# A nanobody against an FMN-binding domain-containing protein

The surface this nanobody covers on its target, an FMN-binding domain-containing protein, is made largely of loops, bordered by a strand and parts of helices. It mixes hydrophobic side chains with polar amides and accessible backbone.

Target sequence: MKKMLFILTFLINVLSFSALKNGIYSVEKKYDGNWSSFVKLTIKDGKIIGAQYDRRNQNGELFSMSQSSFRDVSLEISRNLVNTQNVNSVTGKDAKALSEFKELSNFLINKANNGEVGEFKM

Starting nanobody: DVQLVESGGGLVQPGGSLRLSCAASESISGILVMAWYRQGPGEQRELVAVITNGGKPKYADSVKGRFTISRDNAKNMVYLLMSNLRPEDTAVYYCNRLGLGPWGQGTQVTVSS

Numbering runs sequentially along each chain, without an antibody scheme. Nothing here is measured in a laboratory: structures and outcomes alike are computed.

At the start, the binder's CDR1 loop meets target residues 86–88 and Leu20, CDR2 lies by target Ala19 and Asn113, and CDR3 reaches target Gly46, Thr84 and Gln85. Each round modifies the working design, the best so far, and is compared with it.

## CDR2 and its neighbouring loops

Problem 1. Would swapping the starting design for the Lys56Arg variant improve predicted binding?

Solution. No, it is a setback. In CDR2, Lys56 only grazes target Asn113. Arginine hydrogen-bonds to the backbone of target Ala19, but binder Thr52 stops packing there, so the new bond may cost more than it supplies.

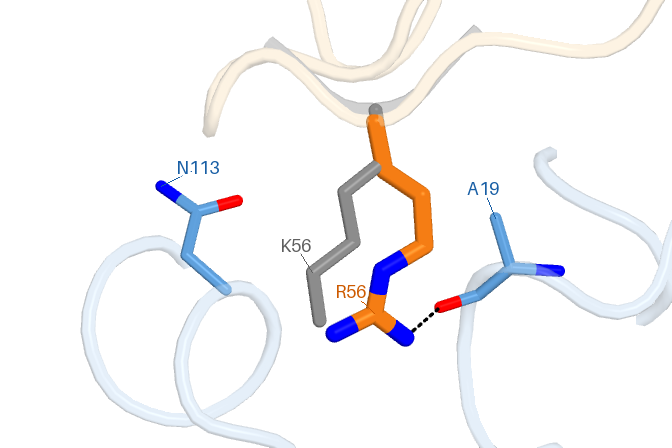
Lys56Arg near target Ala19 and Asn113, with the old side chain gray, the new one orange and target residues blue. In every panel, a dashed line is a polar contact in that particular model; a bond that most other predictions lack is treated as absent in the text.

Problem 2. Does Ile31Phe/Thr52Asn disrupt the modelled association?

Solution. No, predicted association is promoted, and this becomes the working design. In CDR1, Phe31 rests against target Asn86, as isoleucine does. Asn52 keeps threonine's packing against target Ala19 and Leu20, adds Asn113, and hydrogen-bonds to the backbones of Ala19 and Asn113. Binder Val33 and Val50 also gain packing. An amide bridging two target segments is a plausible cause, although neither substitution is tested alone.

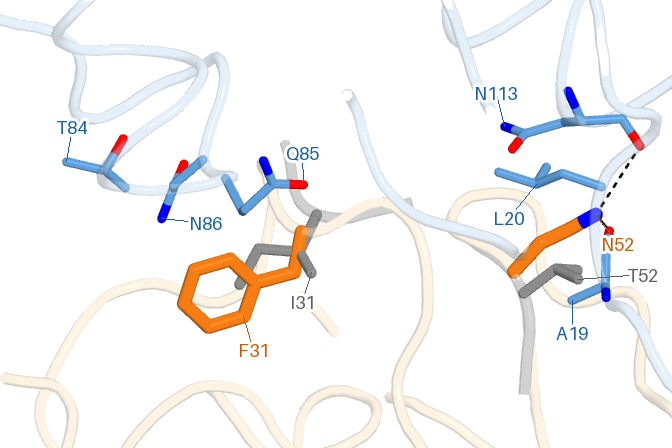
Ile31Phe/Thr52Asn with target Ala19, Leu20, Asn86 and Asn113.

Problem 3. Comment on whether Asn52Arg/Leu98Gln favours or disfavours binding.

Solution. It strongly disfavours predicted binding, and no reliable pose emerges. Arginine is probably too long for the Asn52 bridge, while glutamine puts a polar group where CDR3's Leu98 lies against target Gly46 and Lys47. Either could be responsible.

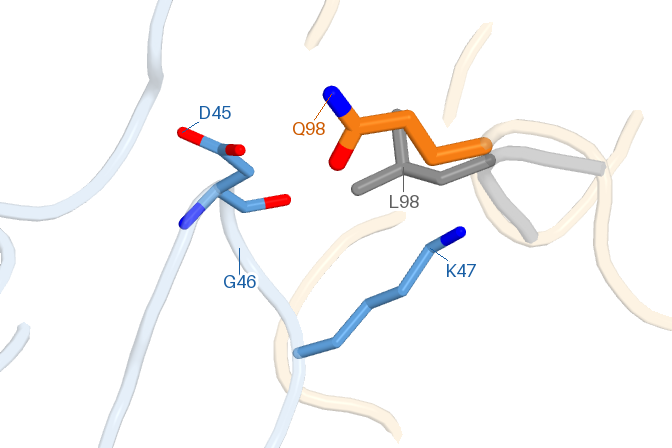
Leu98Gln overlaid on the earlier pose, near target Asp45, Gly46 and Lys47.

Problem 4. Would Gly54Asn/Leu98Arg improve on the working design?

Solution. No, it is a large predicted setback. The binder adopts a different pose. Position 54 trades its backbone hydrogen bond to target Asn113 for contacts with Asn88 and Asn106, and position 98 leaves target Gly46 and Lys47 for Leu20 and Asn113. These new contacts apparently cannot replace the original arrangement.

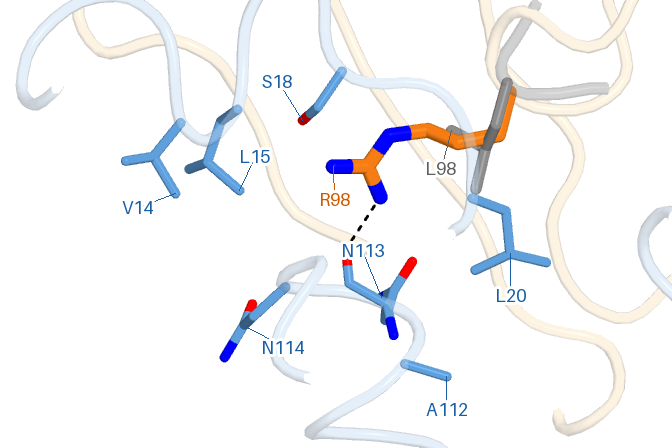
Leu98Arg near target Leu20 and Asn113, with the old binder overlaid on the new pose.

## CDR1 and CDR3 along the target's loops

Problem 5. Does Ser29Phe/Gly30Asn disrupt association?

Solution. Yes, predicted association is severely disrupted, leaving no trustworthy pose. In the working design, Ser29 hydrogen-bonds to target Asn88, and Gly30 pairs backbone to backbone with target Val87. Phenylalanine lacks serine's hydroxyl and asparagine is less flexible than glycine, so both may unsettle this edge.

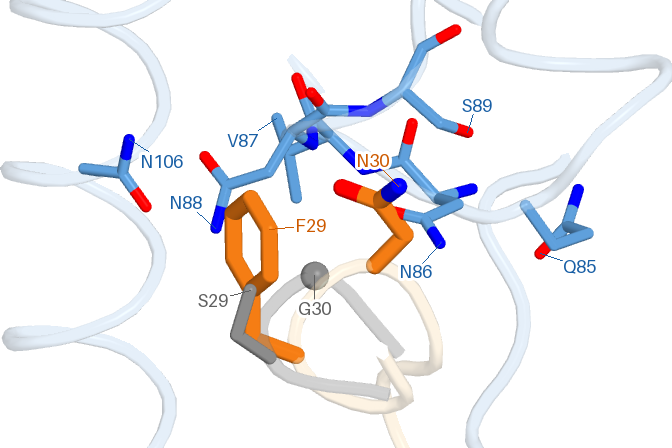
Ser29Phe/Gly30Asn overlaid on the earlier pose, beside target Asn86, Val87 and Asn88.

Problem 6. Does Phe31Tyr/Leu98Arg favour or disfavour binding?

Solution. It disfavours binding in the model. Tyr31 touches target Gln85 as well as Asn86. Arg98 hydrogen-bonds to the backbones of target Phe17 and Asp45, but its own backbone no longer bonds to Lys47. That loss, or a positive charge beside the target's lysine, may outweigh the gains, though tyrosine could also contribute.

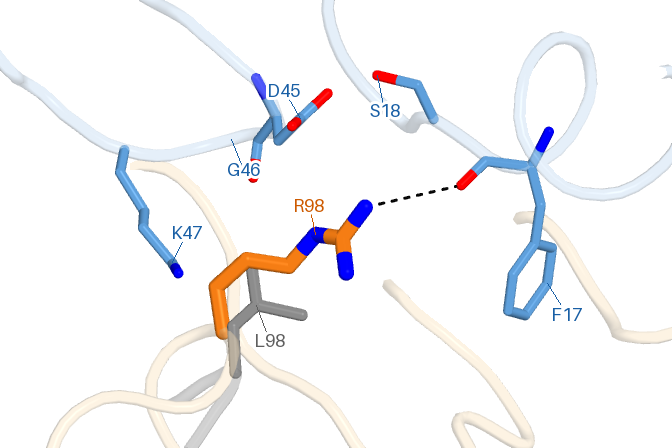
Leu98Arg with target Phe17, Asp45, Gly46 and Lys47.

## CDR2 at the target's helix

Problem 7. Would adopting Asn53Ser improve our binder?

Solution. Yes, it is a predicted improvement and joins the working design. Asn53 lies against target Ile109 and bonds to Asn113 through its own backbone. Serine gives up that packing and hydrogen-bonds to Asn113 through its side chain, while binder Arg97 gains a bond to the backbone of target Gln85. A smaller polar residue may seat the binder better, even though binder Leu32 and Gly54 lose contacts.

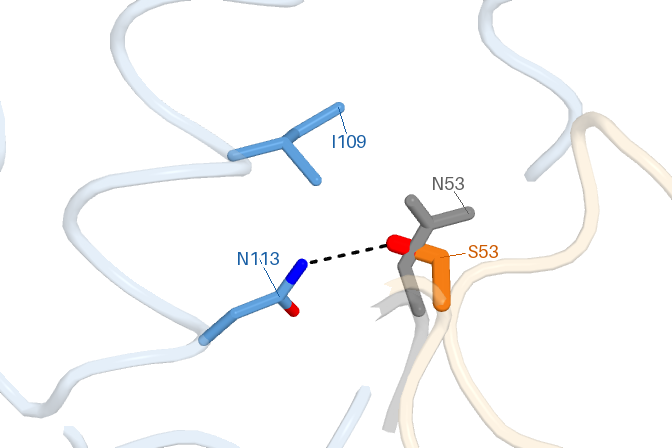
Asn53Ser beside target Ile109 and Asn113.

Problem 8. Does Ser53Phe/Arg97Ser disrupt association?

Solution. Yes, the predicted disruption is severe, and the binder cannot be placed reliably. Phenylalanine cannot make serine's hydrogen bond to target Asn113. In CDR3, serine probably falls short of the target Thr84 and Gln85 backbones that Arg97 reaches.

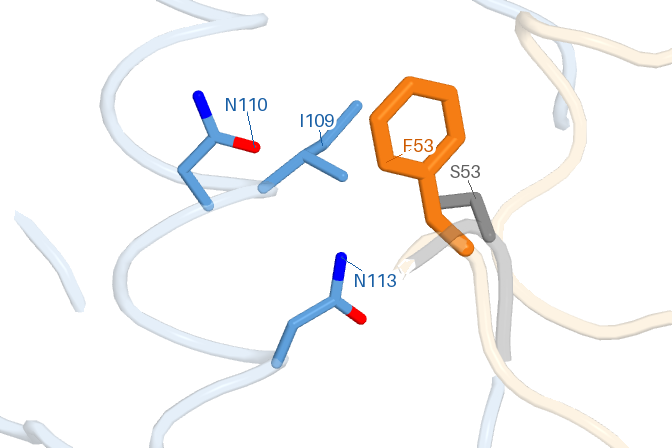
Ser53Phe with target Ile109, Asn110 and Asn113.

## Contacts with the target's backbone

Problem 9. Comment on whether Gly30Ser/Leu98His favours or disfavours binding.

Solution. It disfavours predicted binding. Ser30 contacts target Asn86 and Asn88 but loses glycine's backbone pairing with Val87. His98 keeps leucine's contacts and adds a bond to the backbone of target Asp45, while binder Leu32 shifts from target Leu20 to Ile109. The CDR1 changes look costlier, but the pair cannot be separated.

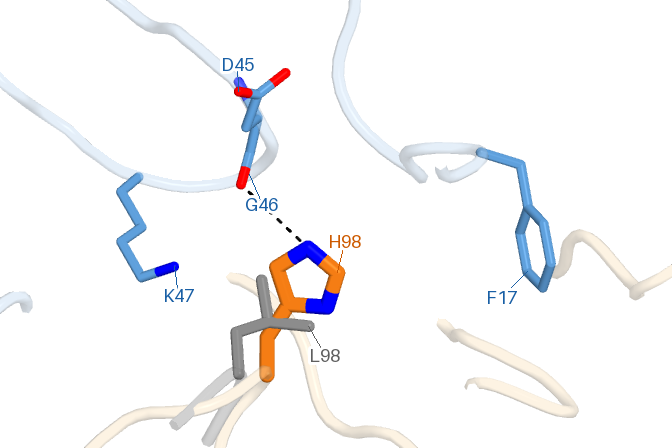
Leu98His with target Phe17, Asp45, Gly46 and Lys47.

Problem 10. Would switching to Val50Thr/Asn52Gly be an improvement?

Solution. No, the model predicts a large setback, with no dependable pose. Threonine adds a hydroxyl where CDR2's Val50 meets the hydrophobic target residues Phe17 and Ala19. Glycine removes the amide bridging target Ala19 and Asn113. Both changes plausibly weaken the same patch.

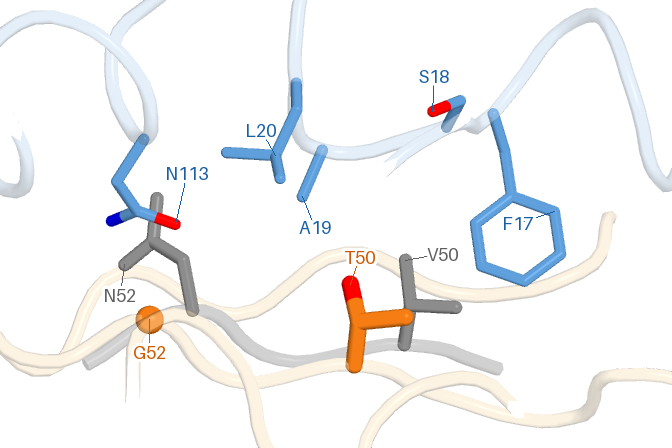
Val50Thr/Asn52Gly with target Phe17, Ala19, Leu20 and Asn113.

Problem 11. Does Gly30Asn/Lys56Asn disrupt association?

Solution. Yes, modelled association is disrupted. Asn30 bonds to target Asn88 in place of the backbone pairing with Val87, and Asn56 exchanges lysine's bond to target Asn114 for one to the Asn113 backbone. Binder Phe31, Leu32 and Arg97 each lose a contact. As in round 9, replacing Gly30 accompanies a shift of Leu32, suggesting that glycine helps position CDR1.

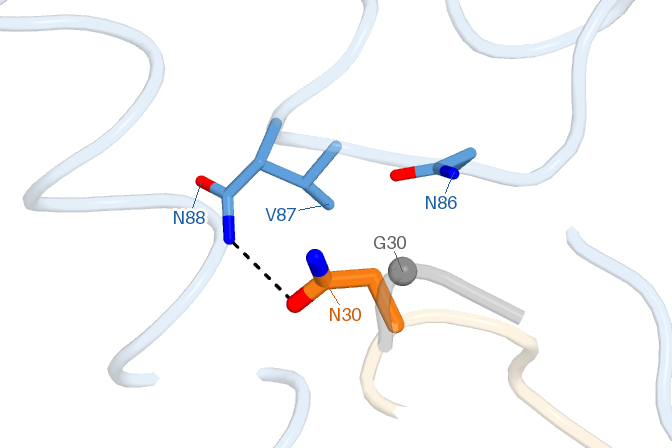
Gly30Asn beside target Asn86, Val87 and Asn88.

## The rim of the interface

Problem 12. Does Ser27Tyr favour or disfavour binding?

Solution. It strongly disfavours predicted binding. Either residue at this CDR1 position only brushes target Asn86, so local contacts do not explain the result. Binder Arg97 loses its bonds to target Thr84 and Gln85, which suggests an indirect effect of the bulky ring.

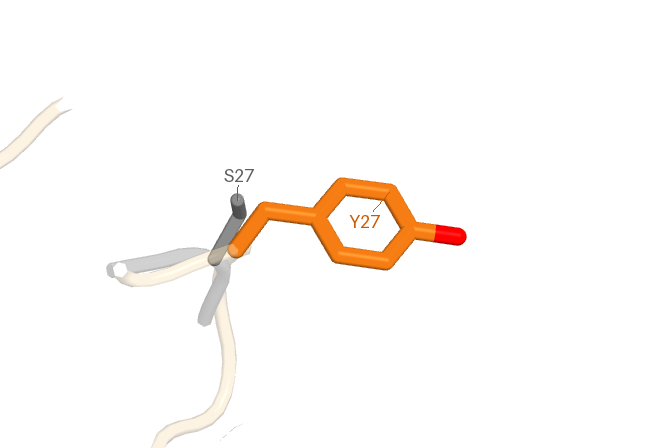
Ser27Tyr, with no target residue near enough to draw.

Problem 13. Would Lys58Leu improve on the working design?

Solution. No, it is a predicted setback. In CDR2, Lys58 lies against target Phe17 and hydrogen-bonds to the Ser18 backbone. Leucine touches both but cannot make that bond, and binder Ala60 loses contact with Phe17. The site seems to suit lysine's hydrocarbon stem and polar tip.

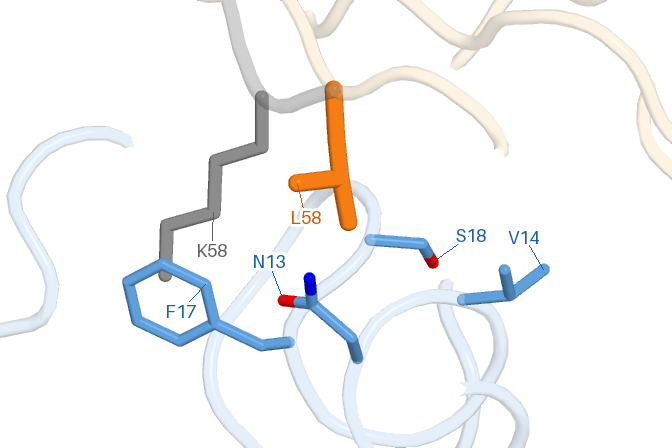
Lys58Leu with target Phe17 and Ser18.

## Polar contacts of CDR2 and CDR3

Problem 14. Does Asn52Ser/Gly54Thr disrupt association?

Solution. Yes, computed association suffers greatly, and the pose is uncertain. Serine may be too short to bridge target Ala19 and Asn113. Gly54 hardly contacts Asn113, but a branched threonine could strain the CDR2 turn.

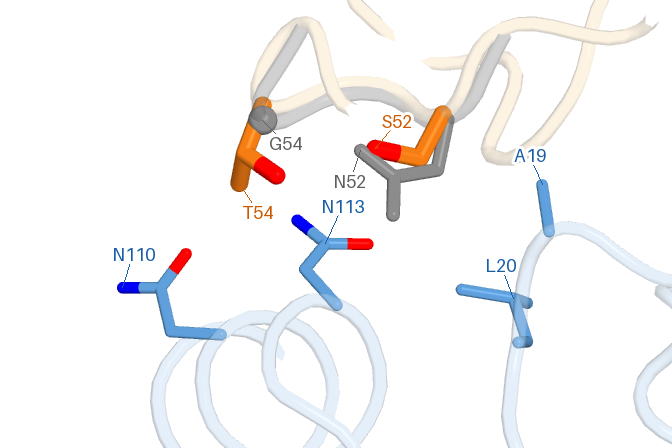
Asn52Ser/Gly54Thr overlaid on the earlier pose, near target Ala19, Leu20 and Asn113.

Problem 15. Comment on whether Ser27Thr/Arg97Tyr favours or disfavours binding.

Solution. It strongly disfavours modelled binding, giving no reliable placement. Ser27 has little contact with target Asn86 to lose, whereas tyrosine lacks the multiple donors that arginine offers the target Thr84 and Gln85 backbones. Still, round 12 warns against assuming that position 27 is harmless.

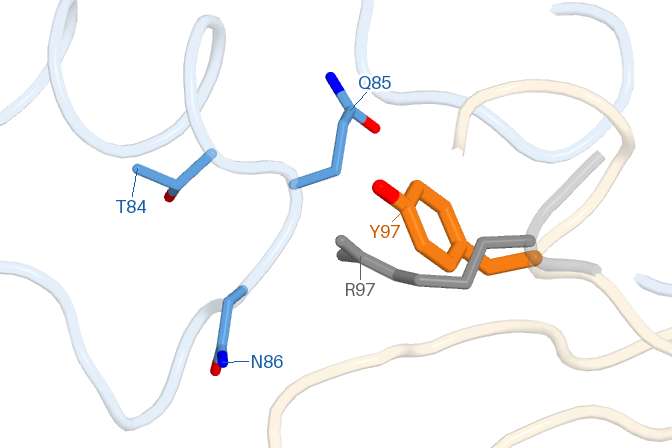
Arg97Tyr overlaid on the earlier pose, beside target Thr84, Gln85 and Asn86.

Problem 16. Would swapping in Ser53Asn/Lys56Thr improve our binder?

Solution. No, a large setback is predicted. Asn53 packs against target Ile109 again, but the side-chain bonds from positions 53 and 56 to target Asn113 and Asn114 disappear. Binder Gly54 regains its bond to Asn113, and Arg97 loses its bond to target Gln85. This undoes round 7, and the shorter residue at 56 probably adds to the cost.

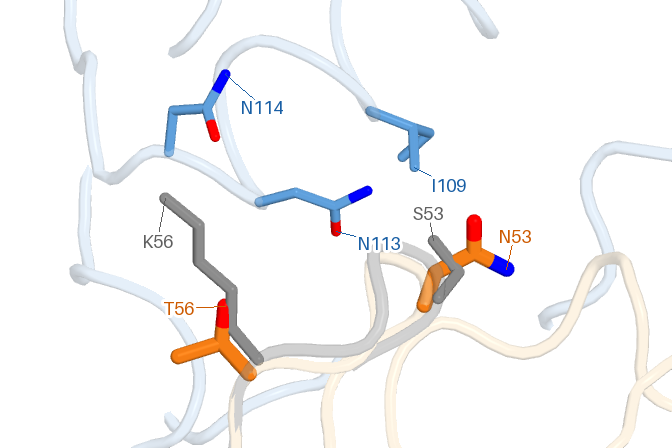
Ser53Asn/Lys56Thr with target Ile109, Asn113 and Asn114.

## Around the target's hydrophobic residues

Problem 17. Does Leu32His disrupt association?

Solution. Yes, predicted association is badly disrupted, and no convincing pose remains. CDR1's Leu32 nestles against target Leu20 and Ile48. A polar, flat imidazole probably fits poorly between these aliphatic side chains.

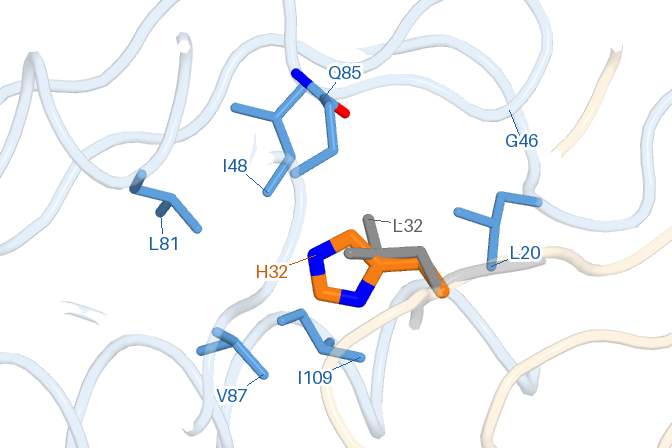
Leu32His overlaid on the earlier pose, among target Leu20, Ile48, Val87 and Ile109.

Problem 18. Does Phe31Asn/Ile51Gln favour or disfavour binding?

Solution. It strongly disfavours computed binding, leaving the pose unresolved. Asn31 removes the ring resting against target Asn86. In CDR2, Ile51 only skims target Ala19, so any harm from glutamine may come through the nanobody's own packing.

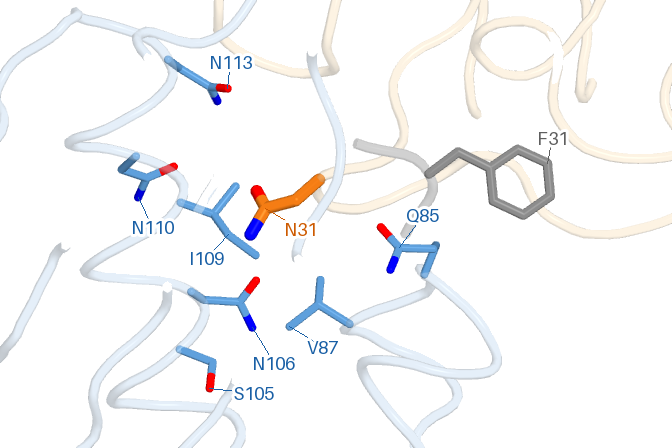
Phe31Asn overlaid on the earlier pose, with target Gln85, Val87 and Ile109.

Problem 19. Would Ile51Arg/Tyr59Pro improve on the working design?

Solution. No, it is a large predicted setback, without a dependable pose. Ile51 and Tyr59 scarcely reach target Ala19 and Phe17, respectively, so lost contacts explain little. A charge at a normally buried position, or proline's constrained backbone, may distort CDR2.

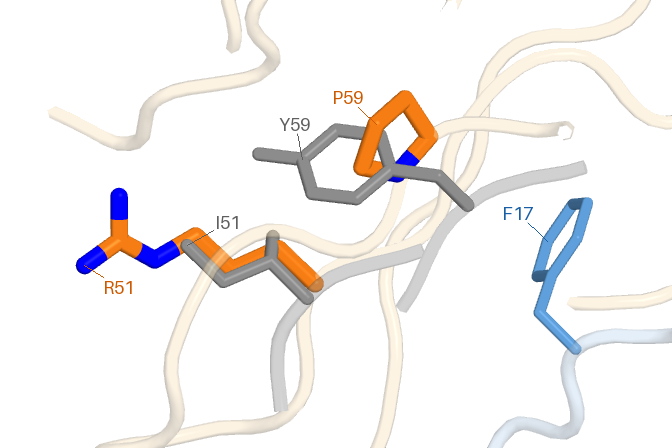
Ile51Arg/Tyr59Pro with target Phe17.

## The whole interface

The best design comes from round 7 and carries Ile31Phe/Thr52Asn/Asn53Ser. Its predicted binding is far better than the starting design's, and its interface is modelled with confidence.

Final nanobody: DVQLVESGGGLVQPGGSLRLSCAASESISGFLVMAWYRQGPGEQRELVAVINSGGKPKYADSVKGRFTISRDNAKNMVYLLMSNLRPEDTAVYYCNRLGLGPWGQGTQVTVSS

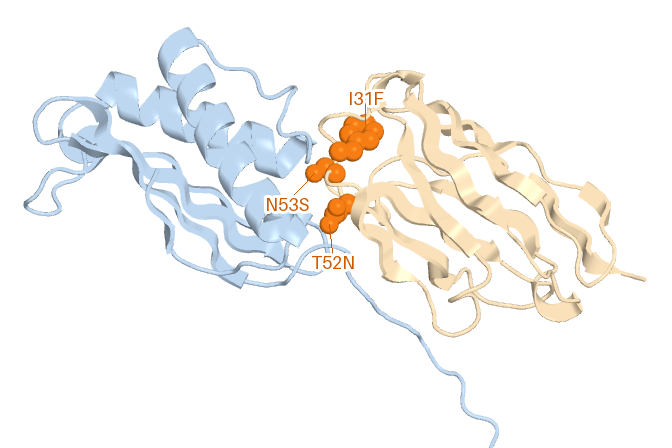
The final complex, with the target pale blue, the binder pale orange and side chains that differ from the start as orange spheres.

The predictions favour a binder that hydrogen-bonds to the target's backbone around a hydrophobic patch. On the binder, that means an amide at 52 to bridge target Ala19 and Asn113, glycine at 30 to pair with target Val87, arginine at 97 to reach target Thr84 and Gln85, and lysine at 58 for target Ser18. A small hydroxyl side chain at 53 and lysine at 56 serve target Asn113 and Asn114.

For packing, the predictions favour binder Leu32 against target Leu20 and Ile48. Binder Phe31, Val50 and Leu98 complete the fit, though the evidence for these, as for positions 30, 52 and 97, comes from paired substitutions.

They argue against a polar ring at 32, bulk at 27, and polar or backbone-constraining replacements around binder Ile51 and Tyr59. New hydrogen bonds are no guarantee of progress: several variants gain them while giving up established contacts, and are predicted to bind worse.